# Side-chain swaps in a minibinder against the chaperone Skp

A phenylalanine on a helix of the target, flanked by charged and polar neighbours, marked the site examined here on Skp, a molecular chaperone from Bacteroidota. A 73-residue minibinder met this surface with two helices. Every structure and binding effect described below was computed, and none was measured.

Target sequence: MRLRTSFFAALVACLFLSTSVSAQKIATIDMERILTSITEYQDAQEQLDQLAAKWNQEINQQYDDIKGMYNKYQAEQVLLTEDQRTAREEEIVNKEKAVRELQRRRFGADGLLFERRQELVKPIQDAVYEAVENYSRARGYDFILDRASMPGIIFGSDAYDKTDDILRALQK

Starting binder sequence: SLEELRRERKDVYIRILNAGAVARDNAALAQRAAGSRGMSREYLENRGEPLERIAEGEAEFARLQRRVRAAEA

Folding the sequences together gives this model.
Amino acid sequence: MRLRTSFFAALVACLFLSTSVSAQKIATIDMERILTSITEYQDAQEQLDQLAAKWNQEINQQYDDIKGMYNKYQAEQVLLTEDQRTAREEEIVNKEKAVRELQRRRFGADGLLFERRQELVKPIQDAVYEAVENYSRARGYDFILDRASMPGIIFGSDAYDKTDDILRALQK
Amino acid sequence: SLEELRRERKDVYIRILNAGAVARDNAALAQRAAGSRGMSREYLENRGEPLERIAEGEAEFARLQRRVRAAEA
């Protein structure tokens, strides 16, 4: 009788120990792969690439024009008065300043290219984020880790990777 | 509110994603177009200061994550 009560107490203690263990549910995704699979994201990226290429070409043309101005000045310099040399040098300097200002306005930290990127891709990124959040909630995930934004992940099992599940959810 | 904090966390994550994409695009362009007049490899890689934006975003994300978890507790 006392041996059976000790067994029951040990069984109840094991039950409490098993219920006190809580494991966090974690998954990984490849956000870059999800986004680049979306046609609207691909189209936005292509538009941004074309805009950047056009603006790089315009800036390269401006620098070629400046090089031409400088070469012409050097070839003609001995034929110019001091006042004419000063005017030609000023023209070259002012053009250089204008090109640098153009580069800053288009490609600077708060430049038009990066504002345009945010306008074009943010709605798509918001929709994908919401799909990931809904998937996580429905399946009880505590954390979803973006493999692209976590450089310290050396290895991740395929069983933790839910990228394809997100892709399937987005096709709905 | 908790919903506002979650929205702010999402927006910071989105900014980190955009900065990461900018860094990759810059690197690809710099690989193909390095040596352009007035547009050095260093300039092309740094357009829009993507690494600075990532660092700022990660610090802000960490702060927001702590606030979200505290509100969920």
């Amino acid at each position: 009788m006392r041996l059976r009560t000790s067994f029951f107490a040990a069984l109840v203690a094991c039950l409490f120990l098993s219920t006190s263990v809580s494991a966090q549910k974690i998954a990984t995704i490849d956000m870059e792969r999800i986004l680049t699979s979306i046609t609207e994201y691909q189209d936005a990226q292509e538009q941004l690439d074309q805009l950047a290429a056009k603006w790089n070409q315009e800036i390269n043309q401006q620098y070629d024009d400046i090089k031409g101005m400088y070469n012409k000045y050097q070839a003609e310099q001995v034929l110019l008065t001091e006042d004419q040399r000063t005017a030609r040098e000023e023209e070259i300097v002012n053009k250089e300043k204008a090109v640098r200002e153009l580069q800053r306005r288009r490609f600077g930290a708060d430049g038009l290219l990066f504002e345009r990127r945010q306008e074009l891709v943010k709605p798509i990124q918001d929709a994908v984020y919401e799909a990931v959040e809904n998937y996580s909630r429905a399946r009880g995930y505590d954390f979803i880790l973006d493999r692209a934004s976590m450089p310290g992940i050396i290895f991740g099992s395929d069983a933790y990777d839910k990228t394809d599940d997100i892709l399937r959810a987005l096709q709905k | 509110s908790l919903e506002e904090l979650r929205r702010e966390r999402k927006d910071v994550y989105i900014r980190i994603l955009n900065a990461g994409a900018v860094a990759r695009d810059n690197a690809a362009l710099a690989q193909r177009a390095a040596g352009s007049r007035g547009m050095s490899r260093e300039y092309l890689e740094n357009r829009g200061e993507p690494l600075e934006r990532i660092a700022e975003g990660e610090a802000e994300f960490a702060r927001l994550q702590r606030r979200v978890r505290a509100a969920e507790a």

Each variant was made from, and compared with, the parent sequence, meaning the best design up to that point.

## Helix 1 at the target's M31 patch

The swap L17Y replaced a helix 1 leucine that rested against target M31. For this variant, the interface was predicted to bind far better, and it became the parent sequence. The tyrosine kept the M31 contact, reached target L35 and hydrogen-bonded to target E32, although binder R24 lost its salt bridge to that glutamate. A ring tipped with a hydroxyl probably suited a greasy patch with an acidic rim.

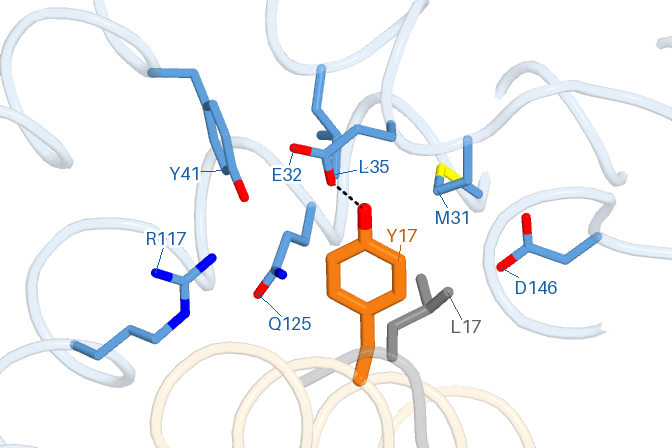
L17Y is shown with the old side chain in gray, the new one in orange and target residues, including M31, E32 and L35, in blue. Here and below, any dashes link polar atoms that lie close in one sampled model; the text counts only contacts that most of the models share.

In Y13R/E49D, one swap removed a helix 1 tyrosine that lay against target M31 and Y129 and hydrogen-bonded to D146. The other shortened a helix 2 glutamate touching target A109. The modelled hold on the target was far looser, and the pair was dropped. The binder could no longer be placed reliably. Loss of the aromatic ring was a plausible cause, but the two swaps were not separated.

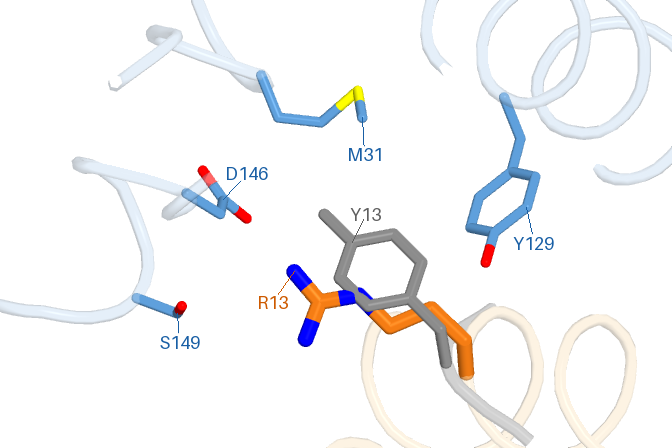
Y13R is overlaid on the earlier design's pose beside target M31, Y129 and D146.

## The helices and loop along the target's N56 and F114 surfaces

S40T altered a helix 2 serine that hydrogen-bonded to target N56 and N60, touched Y63 and bonded through its backbone to Q103. Predicted binding came out weaker than for the parent sequence, which was retained. The threonine made no lasting contact with the target, suggesting that its extra methyl group did not fit this close polar network.

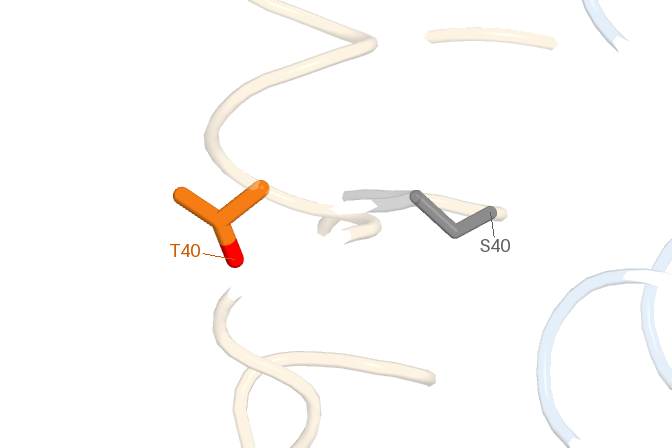
S40T is shown with the old binder overlaid on the new pose and no target residue near enough to draw.

A19I enlarged a helix 1 alanine that only grazed target F114. The resulting interface was computed to bind better, and the swap was carried forward. The isoleucine sat against F114, while binder V22 and N26 gained contacts with target L113 and F107, respectively. The larger hydrophobic side chain probably filled space beside the ring that alanine had left open.

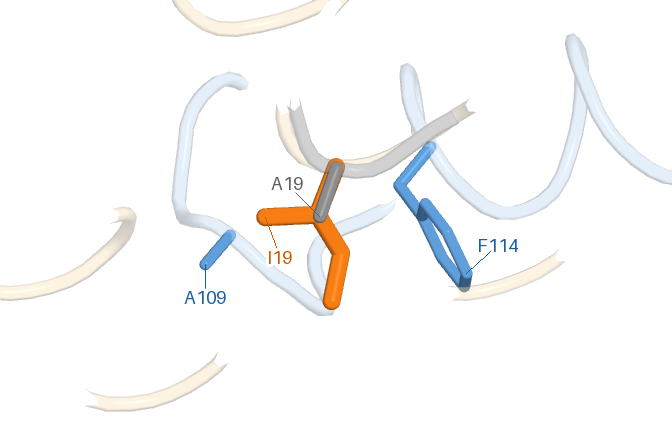
A19I is shown beside target A109 and F114.

S36N/P50F changed a loop serine that hydrogen-bonded to target N56 and a helix 2 proline that scarcely reached target A109. The predicted effect was a tighter hold, and both swaps entered the parent sequence. Binder N36 leaned on target Y63, and binder F50 covered target G108, A109 and F114. Added nonpolar contact and the removal of a proline from a helix may both have helped, though this variant could not apportion the gain between its swaps.

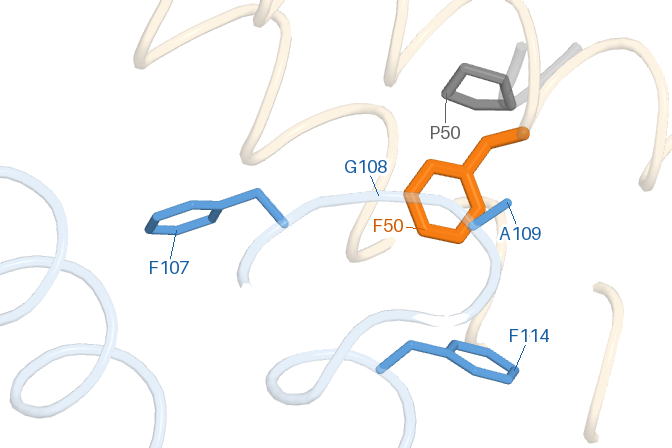
P50F is shown with target F107, G108, A109 and F114.

I14H/V22W replaced two helix 1 residues, an isoleucine against target Q125 and D126 and a valine against target F114. Modelled binding came out far weaker than for the parent sequence, and neither swap was kept. Binder H14 hydrogen-bonded to target D126 and the Q125 backbone, and binder W22 spread over target L113, F114 and R117. However, binder R9 lost its bonds to target Y129 and E133. One or both larger side chains may have disturbed the seating of the helix despite their new contacts.

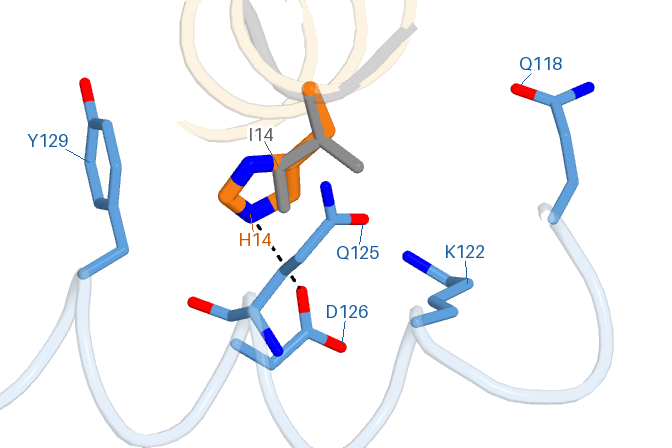
I14H is shown among target K122, Q125, D126 and Y129.

## Helix 2 along the target's R100 to D110 stretch

R53H removed a helix 2 arginine that formed a salt bridge with target D110. This variant was predicted to bind no differently, so the arginine stayed. The histidine only brushed target A109. The salt bridge apparently contributed little, as is common for ion pairs exposed to water.

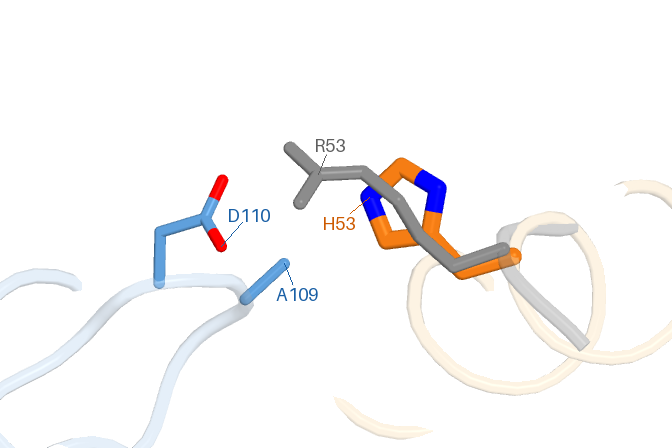
R53H is shown near target A109 and D110.

E42F replaced a helix 2 glutamate that lay along target R100 and Q103 and paired with the charge of R104. The computed hold was looser, and the swap was set aside. The phenylalanine touched target Q103 and R104 but not R100, and binder N26 lost its hydrogen bond to the target F107 backbone. A rigid ring may have fitted poorly among these long polar side chains.

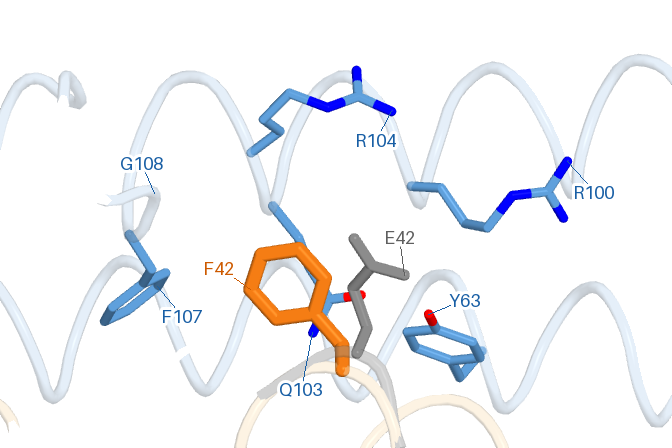
E42F is shown with target R100, Q103, R104 and F107.

M39F exchanged a helix 2 methionine nestled against target I59, N60 and Y63. Predicted binding came out about equal to that of the parent sequence, which stood. The phenylalanine preserved a backbone hydrogen bond to target Q103 and turned its side chain toward Q103 and F107. One set of contacts seemed to have been traded for another of similar value.

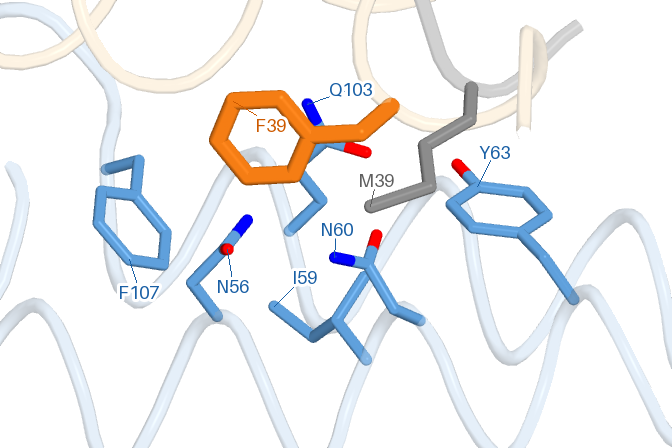
M39F is shown among target I59, N60, Y63, Q103 and F107.

## Around target F107 and F114

N26L removed a helix 1 asparagine that hydrogen-bonded to the backbone of target F107. The interface was predicted to bind far worse, and the asparagine was retained. The leucine found no stable contact, the binder shifted, and its L29, N36 and M39 lost contacts with target F107, Y63 and N60, respectively. The hydrogen bond, which a leucine side chain cannot make, probably helped keep this end of the binder in register.

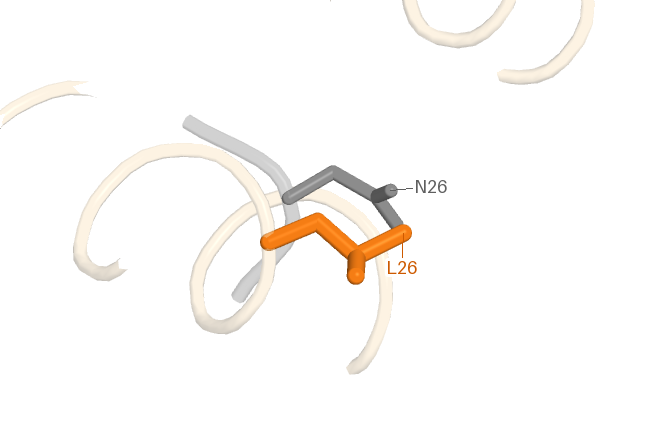
N26L is shown with the old binder superimposed on the new pose, where no target residue is close enough to appear.

R15F replaced a helix 1 arginine at the fringe of target F114. The modelled hold was neither tighter nor looser, and the swap was not adopted. The new ring did settle against F114. Binder I19, V22 and F50 already surrounded that residue, so further cover may have had little to add.

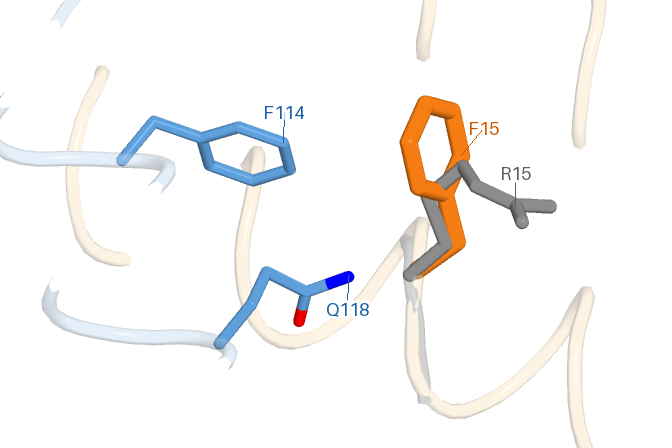
R15F is shown beside target F114 and Q118.

F50V shrank the helix 2 phenylalanine that spanned target G108, A109 and F114. Computed binding came out weaker than for the parent sequence, so F50 remained. The valine reached only target A109. This single swap suggested that the ring was useful in its own right, probably because it bridged the target's loop and F114.

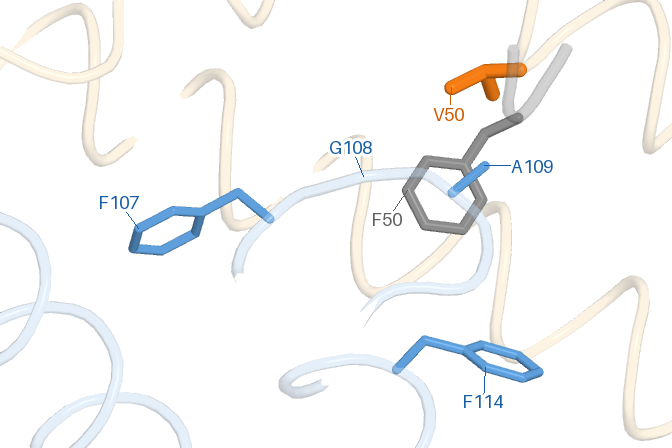
F50V is shown with target F107, G108, A109 and F114.

## The target's R104 and Y129 flanks

E42L put a leucine in place of the helix 2 glutamate that contacted target R100 and Q103 and formed a salt bridge with R104. The interface was expected to bind no differently, and the parent sequence was unchanged. The leucine still lay against target R100 and Q103. The salt bridge therefore looked dispensable, and its loss alone was unlikely to explain the E42F result.

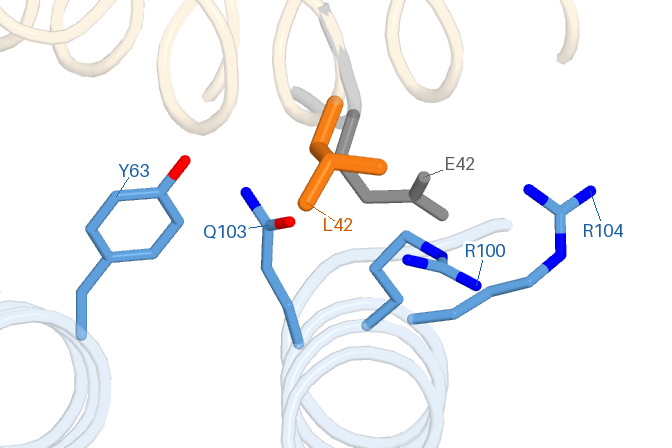
E42L is shown beside target Y63, R100, Q103 and R104.

Y13F/I19L made two swaps in helix 1. The tyrosine had touched target M31 and Y129 and hydrogen-bonded to D146, and the isoleucine had touched target F114. The predicted hold was essentially unchanged, and the pair was not carried forward. Both new residues kept the nonpolar contacts, while the bond to target D146 disappeared. Unless the swaps offset each other, neither the hydroxyl at position 13 nor the exact branching at position 19 mattered much.

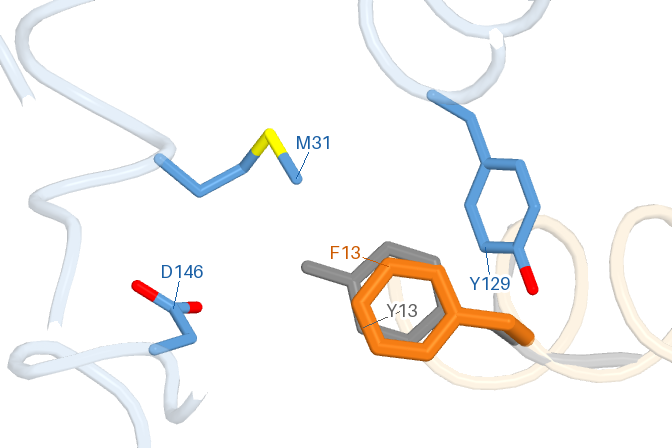
Y13F is shown with target M31, Y129 and D146.

Y13H placed a smaller, more polar ring where the binder's tyrosine met target M31, Y129 and D146. Modelled binding came out about level with the parent sequence, which kept its tyrosine. The histidine rested on target Y129 and hydrogen-bonded to it, without the other two contacts. A flat ring against Y129 appeared to be sufficient here.

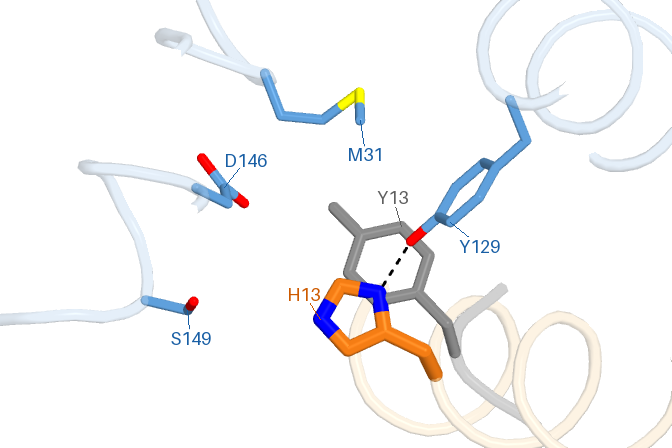
Y13H is shown near target M31, Y129, D146 and S149.

Y13I substituted a branched aliphatic side chain for the same tyrosine, with its contacts to target M31, Y129 and D146. For this variant, the interface was computed to bind far worse, and the swap was rejected. The binder moved, leaving I13 against a different surface formed by target Y70, E89 and V93. Taken with the other variants at position 13, this suggested that aromatic shape mattered more than hydrophobicity alone.

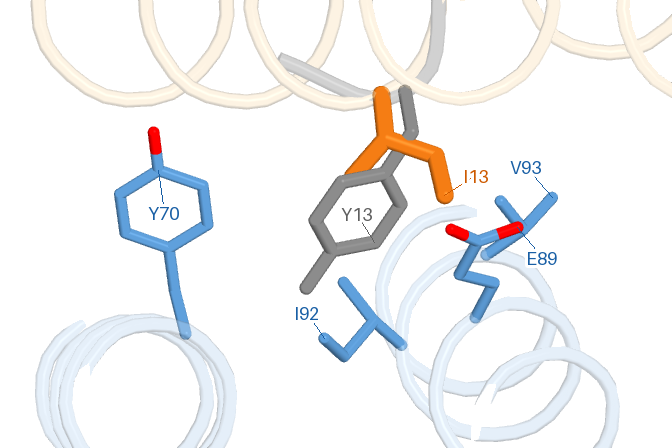
Y13I is shown with the old binder overlaid on the new pose, beside target Y70, E89, I92 and V93.

E42K reversed the charge of the helix 2 glutamate that touched target R100 and Q103 and paired with R104. The predicted hold was neither tighter nor looser, and the glutamate stayed. The lysine lay along all three target residues despite the positive charge of the two arginines. Glutamate, leucine and lysine all kept the R100 contact that phenylalanine lost, so fit seemed to count for more than charge.

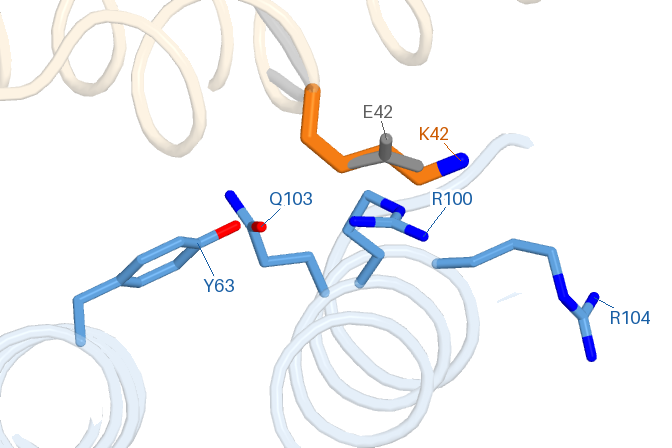
E42K is shown among target Y63, R100, Q103 and R104.

## The interface as a whole

The best design overall carried L17Y/A19I/S36N/P50F. It was predicted to bind far better than the starting design, and its interface was modelled with confidence.

Final binder sequence: SLEELRRERKDVYIRIYNIGAVARDNAALAQRAAGNRGMSREYLENRGEFLERIAEGEAEFARLQRRVRAAEA

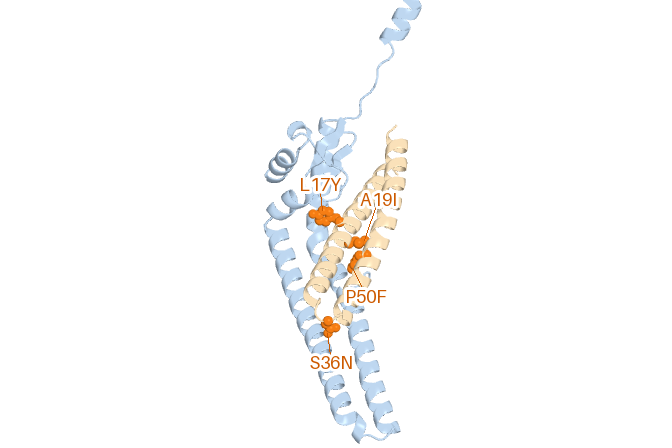
The final complex is shown with the target in pale blue, the binder in pale orange and the side chains that differ from the start as orange spheres.

On binder helix 1, the predictions favored an aromatic ring at position 13 against target Y129, and a tyrosine at position 17 to cover target M31 and L35 while bonding to E32. Around target F114, they favored a medium-sized hydrophobic residue at binder position 19 and a phenylalanine at position 50. They also favored small polar side chains at two binder sites: asparagine at 26, bonded to the target F107 backbone, and serine rather than threonine at 40. The contribution of binder N36 was never isolated.

Binder positions 15, 39 and 53 tolerated the swaps tried, and position 42 accepted either charge or leucine. The predictions argued against a non-aromatic residue at 13, leucine at 26, phenylalanine at 42, a small side chain at 50, and bulky rings introduced together at 14 and 22.